The surface of Microbacterium keratanolyticum thioredoxin covered by the binder comprised the active-site loop, the start of the helix that follows it, a short neighbouring helix and two adjacent loops. The binder was an antibody Fv. Computation, rather than measurement, supplied both the structures and the judgement of whether each change helped, harmed or preserved binding.

The target sequence was: MTAVISLESPVIDAALLSRRETVILYFGAPWCGPCRSMSPMLAGVADAHPEKILLVKINIDEHPDLVTSEGISSVPVVKIYRDGALTQTLLGAVMRDEMVRALEV

The starting design was: VH: EVQLVESGGGLVQPGGSLRLSCAASGFTPSTYAIHWVRQAPGKGLEWVASILPRIRMISYADSVKGRFTISADTSKNTAYLQMNSLRAEDTAVYYCAREDHYESDSDEDDSEIYWGQGTLVTVSS VL: DIQMTQSPSSLSASVGDRVTITCRASQSIGNYLAWYQQKPGSAPSLLIYSASTLESGVPSRFSGSRSGTDFTLTISSLQPEDFATYYCQQILMISVWTFGQGTKVEIK

Predicted structure:
Amino acid sequence: MTAVISLESPVIDAALLSRRETVILYFGAPWCGPCRSMSPMLAGVADAHPEKILLVKINIDEHPDLVTSEGISSVPVVKIYRDGALTQTLLGAVMRDEMVRALEV
Amino acid sequence: EVQLVESGGGLVQPGGSLRLSCAASGFTPSTYAIHWVRQAPGKGLEWVASILPRIRMISYADSVKGRFTISADTSKNTAYLQMNSLRAEDTAVYYCAREDHYESDSDEDDSEIYWGQGTLVTVSS
Amino acid sequence: DIQMTQSPSSLSASVGDRVTITCRASQSIGNYLAWYQQKPGSAPSLLIYSASTLESGVPSRFSGSRSGTDFTLTISSLQPEDFATYYCQQILMISVWTFGQGTKVEIK
């Protein structure tokens, strides 16, 4: 079961946001130092719970219109959706223990 | 030789406006952000605003939201800080700083940070 | 937002003294912390990044360390040119900077 994808579409739609019990939108960039450490940590957490969690990685260089529409003013940013509703936004790099607590896994 | 030069500081009355410029020269093309950082006389450093021009990612400190606007003209290698509704507490030396980002295979931050010399803004009757 | 609490706000020391400055983050920030030195009339100068890595050209008497959310800048033997103000800065997020309040190191 796929737990980690990269966003290919120019939009984030309701079907994507409801595809798992928990959907994590991760906004980052390859030139972002904190993003490089956070990306593999998030992938590991999602892969540990593939039936419950979907991680959607979003490279802001490839999605500049989403920077505006999602209100992204910094990277990295995580938005946590539960059952299709935004429940939490985490700003900046987050350590594994903090992420595990936020996801309640 | 890389260089950042701020300009546009001066004396202004409360409620007035000023536009600061940060002109960059000598830089190689890169992913970069421009920051404004201010320092009131005898006080510490306060981050004010930033822009990453390539994708127009913009952020402001709460103390200046709604009054200050950061922008960039990439064709002129220049960033601007438009300061409106100025108050006495905005009196400070304003520094621009450029943060150049590079890709790496590690979690280490490989960015380079360059500072200008600052421009003085005085808000007084 | 992340708050950086720096202490002490000032200290007096003599040449040759060991000086320790601390900075506490309001949440975990890993090693994403920098230390700056600033002398009057000048822009800040980077000393340490990634909590403990010395910037090129910085003397080895400077060191940085981390324990959880507590960060320490140490000057092992204070020199006359080290009388300055020191700032910590969190670098957890691109495009948003937060500085500590600063520590002024003065001649005793």
């Amino acid at each position: 079961m796929t737990a980690v994808i990269s966003l290919e579409s120019p939009v984030i739609d309701a079907a994507l946001l409801s595809r798992r019990e928990t959907v994590i939108l991760y906004f980052g960039a390859p030139w972002c130092g904190p993003c490089r450490s956070m990306s593999p940590m998030l992938a590991g957490v999602a892969d540990a719970h593939p039936e419950k969690i979907l991680l959607v990685k979003i490279n802001i260089d490839e999605h500049p219109d989403l920077v505006t529409s999602e209100g992204i003013s910094s990277v990295p940013v995580v938005k946590i959706y539960r059952d299709g509703a935004l429940t939490q936004t985490l700003l900046g790099a987050v350590m594994r223990d903090e992420m595990v607590r936020a996801l309640e896994v | 030789e890389v260089q950042l030069v701020e300009s546009g500081g001066g004396l202004v009355q409360p409620g007035g406006s000023l536009r600061l410029s940060c002109a960059a020269s000598g830089f190689t093309p890169s992913t970069y952000a421009i920051h404004w950082v201010r320092q009131a006389p005898g006080k510490g450093l306060e981050w004010v605003a930033s822009i990453l021009p390539r994708i127009r990612m913009i952020s402001y400190a709460d103390s200046v939201k709604g009054r200050f606007t950061i922008s960039a003209d990439t064709s002129k290698n220049t960033a601007y800080l438009q300061m409106n509704s100025l108050r006495a507490e905005d009196t400070a030396v304003y520094y621009c700083a450029r943060e150049d980002h590079y890709e790496s295979d590690s979690d280490e931050d490989d960015s380079e940070i360059y500072w200008g010399q600052g421009t003085l803004v005085t808000v007084s009757s | 937002d992340i708050q950086m609490t720096q202490s002490p706000s000032s200290l007096s020391a003599s040449v040759g003294d060991r000086v320790t400055i601390t900075c506490r983050a309001s949440q975990s920030i890993g090693n994403y912390l920098a230390w700056y030195q600033q002398k009057p009339g000048s822009a800040p100068s980077l000393l340490i990044y990634s909590a403990s890595t010395l910037e090129s050209g910085v003397p080895s008497r400077f060191s940085g360390s981390r324990s959880g959310t507590d960060f320490t800048l140490t000057i092992s033997s204070l020199q006359p040119e080290d009388f300055a103000t020191y700032y910590c800065q969190q670098i957890l997020m691109i495009s948003v900077w937060t500085f500590g309040q600063g520590t002024k190191v003065e001649i005793k």

Binder residues carry the prefix H: or L: for the heavy or light chain, target residues carry none, and numbering is sequential along each chain. Each step modified the best design so far, termed the template.

The first step, H:S59D, replaced a CDR-H2 serine that grazed S73. The replacement was predicted to weaken the interaction severely, and it was discarded. No reliable binding orientation emerged, so new contacts could not be assigned. A carboxylate at this position may have been costly to shield from water beside the uncharged S73 loop.

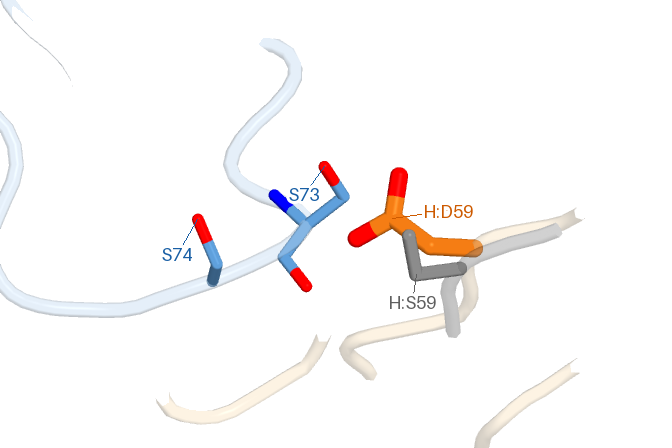
H:S59D near S73 and S74, with the variant laid onto the earlier pose, the old side chain in gray, the new one in orange and target residues in blue. Each close-up shows one of several predicted models, with close polar atoms joined by dashes; only those that persist from model to model count as bonds in the text.

In H:L52V/H:R54N, also in CDR-H2, the leucine had rested against W31 and the arginine had formed a salt bridge with D61. Placed in the template, the pair left modelled binding about where it was and was not adopted. Neither shorter side chain maintained a target contact, while H:S59 settled against S73. The original contacts were perhaps dispensable, or their loss was offset by this adjustment.

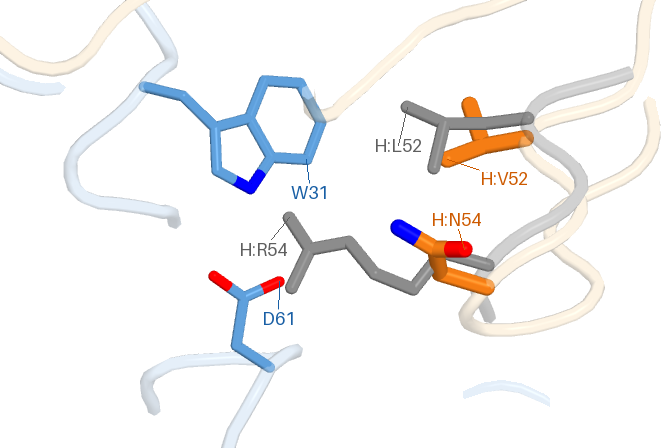
H:L52V/H:R54N with W31 and D61.

H:D109N/L:Y32E combined a CDR-H3 aspartate that had no persistent target contact with a CDR-L1 tyrosine that lay against P34. The outcome was a predicted loss of binding, and the template stood. H:N109 remained uninvolved, L:E32 only brushed P34, and H:D107 lost its contact with S37. Glutamate is a poor substitute for an aromatic ring against proline, which offered a plausible explanation, although the two replacements were not separated.

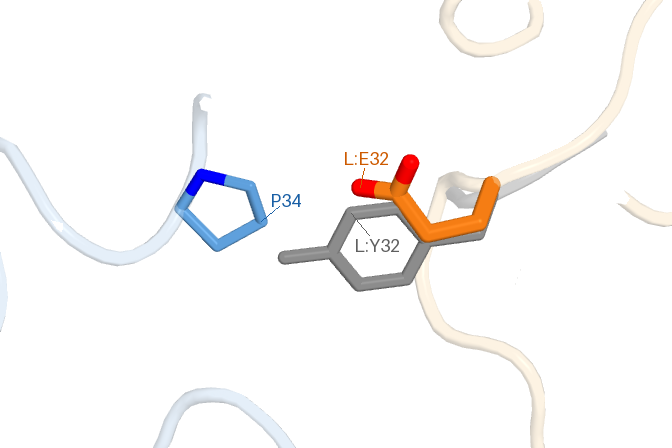
L:Y32E with P34, the old binder laid onto the new pose.

L:L92V shortened a CDR-L3 leucine that contacted G92 and A93. The replacement boosted predicted affinity and entered the template. The valine stayed against A93 and gained a backbone-to-backbone hydrogen bond with it. A compact, β-branched side chain probably favored an extended conformation and allowed the two main chains to meet.

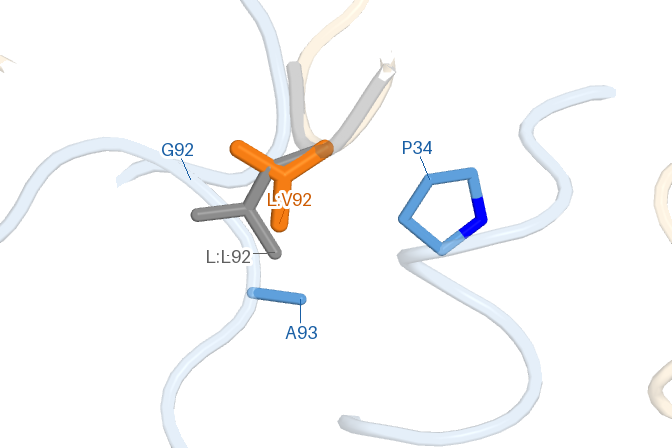
L:L92V with P34, G92 and A93.

H:I58V trimmed a CDR-H2 isoleucine at the fringe of S73. Computed binding stayed level, and the isoleucine was retained. Valine made the same marginal contact, suggesting that the extra carbon contributed little.

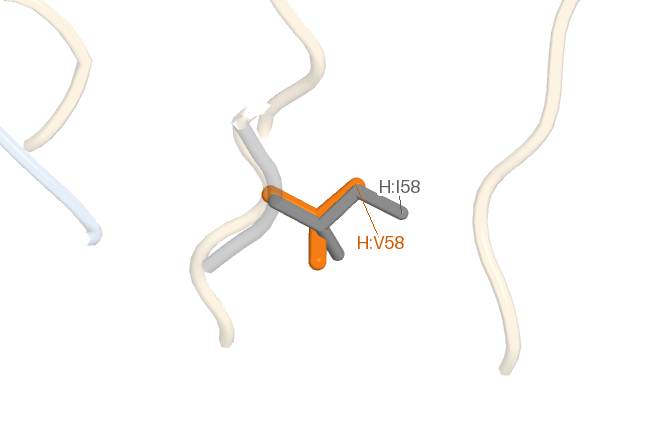
H:I58V, with no target residue close enough to be drawn.

The next step, H:S111L/L:V92L, changed a CDR-H3 serine without a stable target contact and restored leucine in place of the valine bonded to A93. Predicted binding was worse than that of the template, and the pair was rejected. H:L111 did not engage the target. L:L92 again lay against G92 and A93 without the hydrogen bond, and H:S104 lost its backbone hydrogen bond with R36. The result agreed with the earlier preference for valine, although H:S111L may have contributed.

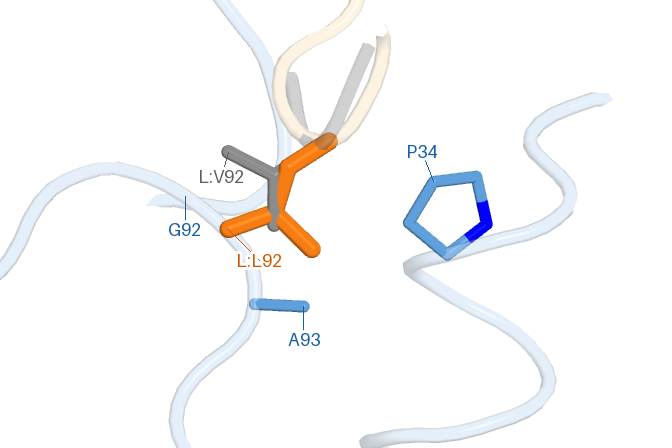
L:V92L with P34, G92 and A93.

H:E103I replaced a CDR-H3 glutamate lying against P30 and W31. It left the modelled interaction essentially unaltered and was not carried forward. Isoleucine touched the same residues, so this contact apparently depended on the aliphatic part of the side chain more than on its charge.

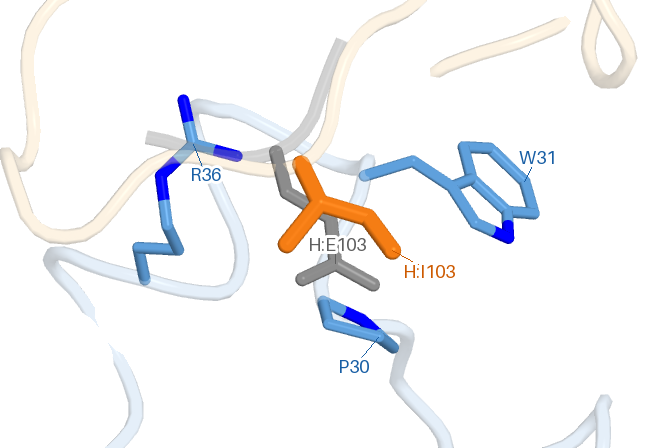
H:E103I with P30, W31 and R36.

L:V96A reduced a CDR-L3 valine that lightly touched S73 and S74. In the template it shifted predicted binding unfavorably, so valine was kept. Alanine lost contact with the target, although H:S59 moved against S73 and L:S95 formed a hydrogen bond to the S73 backbone. These gains evidently did not compensate, perhaps because the valine had filled space beside the loop or supported CDR-L3.

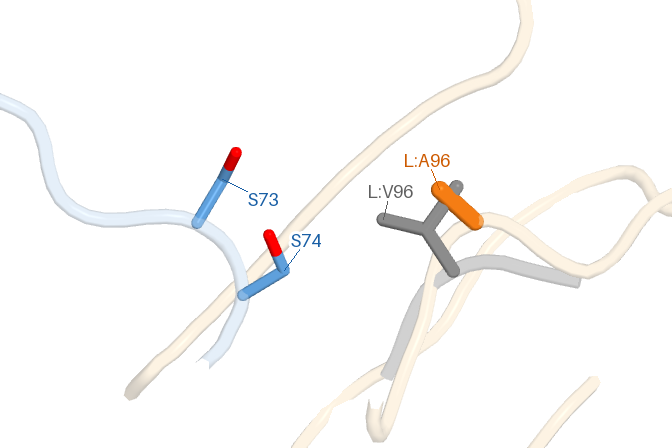
L:V96A with S73 and S74.

H:R56G removed a CDR-H2 side chain that only just reached V67. The outcome was no real change in computed binding, and the template was unchanged. Glycine made no lasting contact, implying that the arginine had been peripheral.

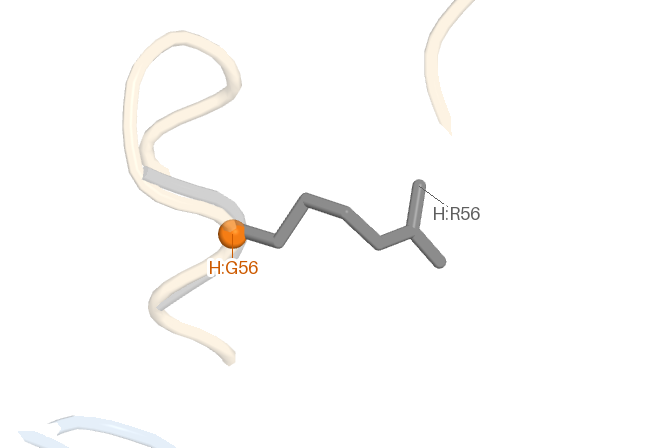
H:R56G, with no target residue near enough to be shown.

L:Y32S/L:V92I altered two residues that shared A93. In the template, the tyrosine lay against P34 and A93 and formed a hydrogen bond with S37, while the valine contacted A93 and bonded to its backbone. The pair severely compromised predicted affinity and was discarded. L:S32 lost all the tyrosine's contacts, whereas L:I92 kept the backbone bond and shifted against G92, and L:I94 gained a backbone hydrogen bond with S74. Loss of the ring was the likelier cause, in keeping with the variant containing L:Y32E, but the bulkier isoleucine could not be excluded.

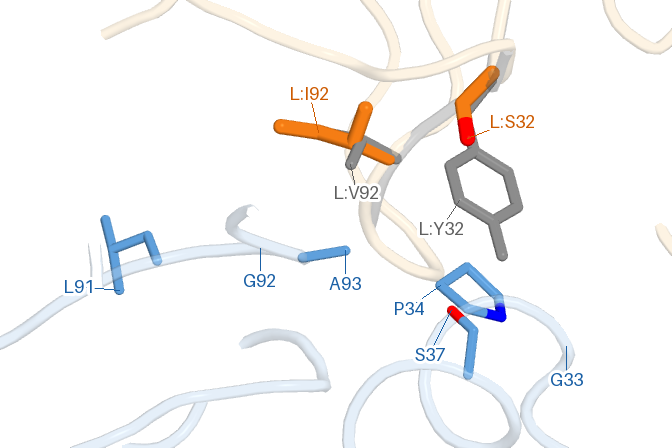
L:Y32S/L:V92I with G33, P34, S37, L91, G92 and A93.

L:I94F enlarged a CDR-L3 isoleucine that nestled among W31, C32 and V75 and formed a main-chain hydrogen bond with V75. Modelled binding dropped sharply, and isoleucine was retained. Phenylalanine preserved the hydrogen bond and the W31 contact but no longer fitted against C32 and V75, and the bond between H:S104 and R36 disappeared. The flat ring was probably the wrong shape for this small hydrophobic recess.

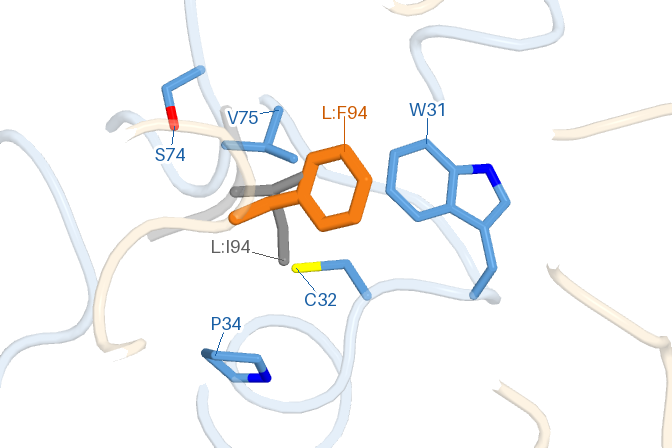
L:I94F with W31, C32, P34, S74 and V75.

H:E108Y replaced a CDR-H3 glutamate involved in a backbone hydrogen bond with R36. Predicted binding was on par with that of the template, which was kept. Tyrosine merely skimmed G33 and R36, suggesting that neither the bond nor the negative charge was essential.

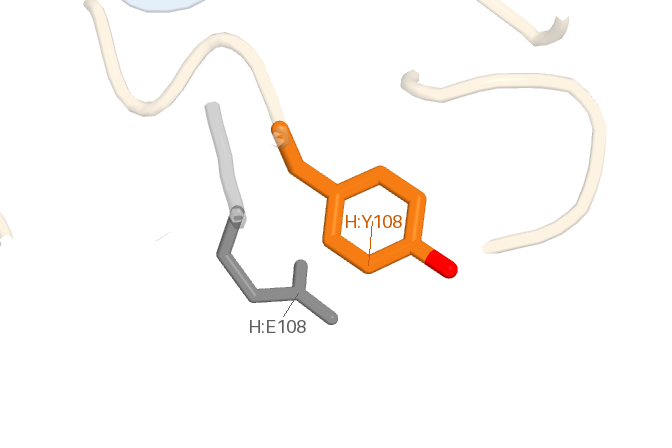
H:E108Y, with no target residue close enough to be drawn.

H:I55V/L:V96I changed a CDR-H2 isoleucine resting on I60 and P64, together with the valine at the edge of S73 and S74. The pair was predicted to strengthen the interaction and was adopted. H:V55 kept both partners and added V67, L:I96 pressed against S74, and H:R54 made closer contact with D61. The smaller heavy-chain residue may have seated better on the helix, while the larger light-chain residue may have filled the space that alanine had left open. Neither could be credited alone.

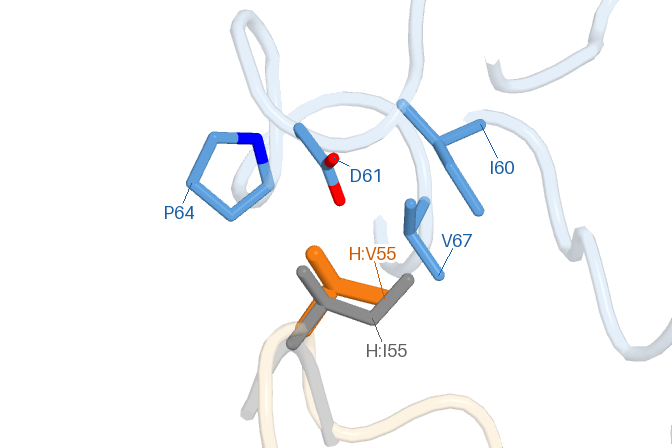
H:I55V with I60, D61, P64 and V67.

H:P29N/L:I91T involved a CDR-H1 proline with no sustained target contact and a CDR-L3 isoleucine that grazed P34. Together they shifted computed binding favorably and joined the template. H:N29 stayed clear of the target and L:T91 remained marginal to P34, while the close side-chain contacts of H:R54 with D61 and of L:V92 with A93 were lost. The contacts did not explain the improvement.

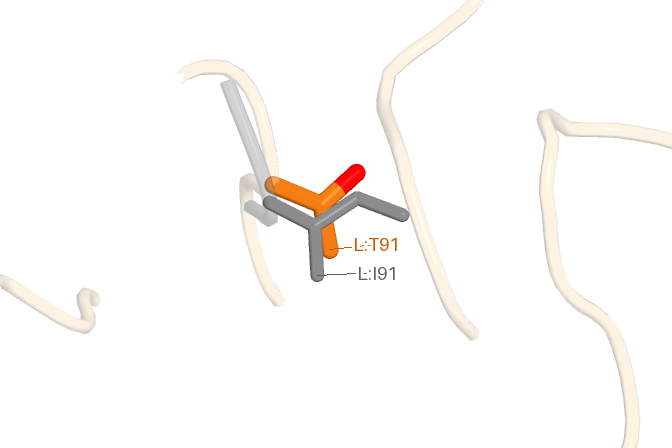
L:I91T, with no target residue near enough to be shown.

H:A33V/H:S104I replaced a CDR-H1 alanine that did not engage the target and the CDR-H3 serine with a backbone hydrogen bond to R36. The outcome was a predicted gain in binding, and both were carried forward. H:V33 made no persistent contact, H:I104 only brushed R36, and H:E103 lost contact with W31. Again the contacts offered no explanation, although the larger β-branched residues might have steadied the loops internally.

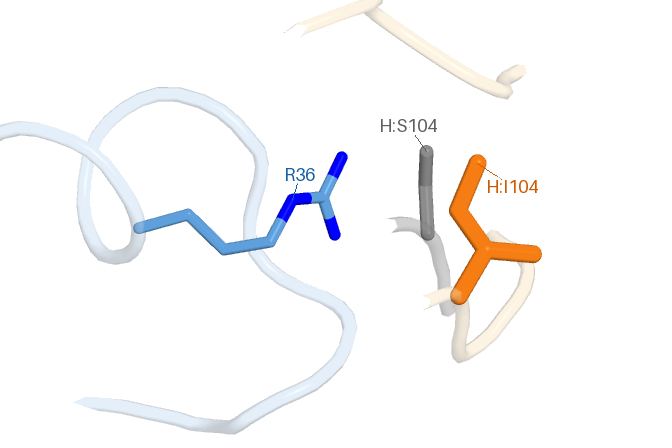
H:S104I with R36.

L:G30S added a side chain to a CDR-L1 glycine that lay just within reach of M95. The replacement spared predicted affinity without improving it and was not adopted. Serine had no stable target contact, consistent with a minor role for this position.

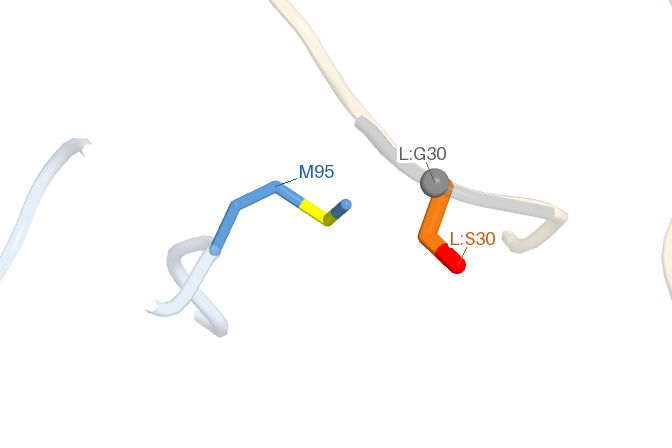
L:G30S with M95.

The best design overall carried H:P29N/H:A33V/H:I55V/H:S104I and L:I91T/L:L92V/L:V96I. It was predicted to bind far better than the starting design, with a confidently modelled interface.

Its sequence was: VH: EVQLVESGGGLVQPGGSLRLSCAASGFTNSTYVIHWVRQAPGKGLEWVASILPRVRMISYADSVKGRFTISADTSKNTAYLQMNSLRAEDTAVYYCAREDHYEIDSDEDDSEIYWGQGTLVTVSS VL: DIQMTQSPSSLSASVGDRVTITCRASQSIGNYLAWYQQKPGSAPSLLIYSASTLESGVPSRFSGSRSGTDFTLTISSLQPEDFATYYCQQTVMISIWTFGQGTKVEIK

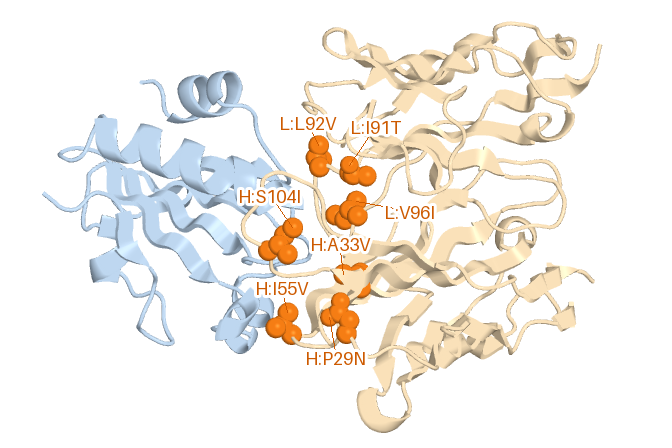
The whole final complex, with the target in pale blue, the binder in pale orange and side chains that differ from the start as orange spheres.

Taken together, the predictions favored a closely fitted, largely uncharged interface centred on CDR-L3. They favored isoleucine at L:94 in the recess formed by W31, C32 and V75, and valine at L:92, with these residues pairing their main chains with V75 and A93 respectively. Tyrosine at L:32 appeared to suit P34 and S37, and a branched aliphatic residue at L:96 suited the edge of S74, although the evidence for the tyrosine and for L:I96 came from paired replacements. In the heavy chain, valine at H:55 covered I60, P64 and V67, and a small, neutral serine at H:59 adjoined S73. H:M57 and L:M93 also made broad contacts but were never varied.

The D61 salt bridge and the hydrogen bonds with R36 appeared dispensable. The choices to avoid, according to the predictions, were aspartate at H:59, phenylalanine at L:94, leucine at L:92, alanine at L:96 and, probably, loss of the aromatic ring at L:32.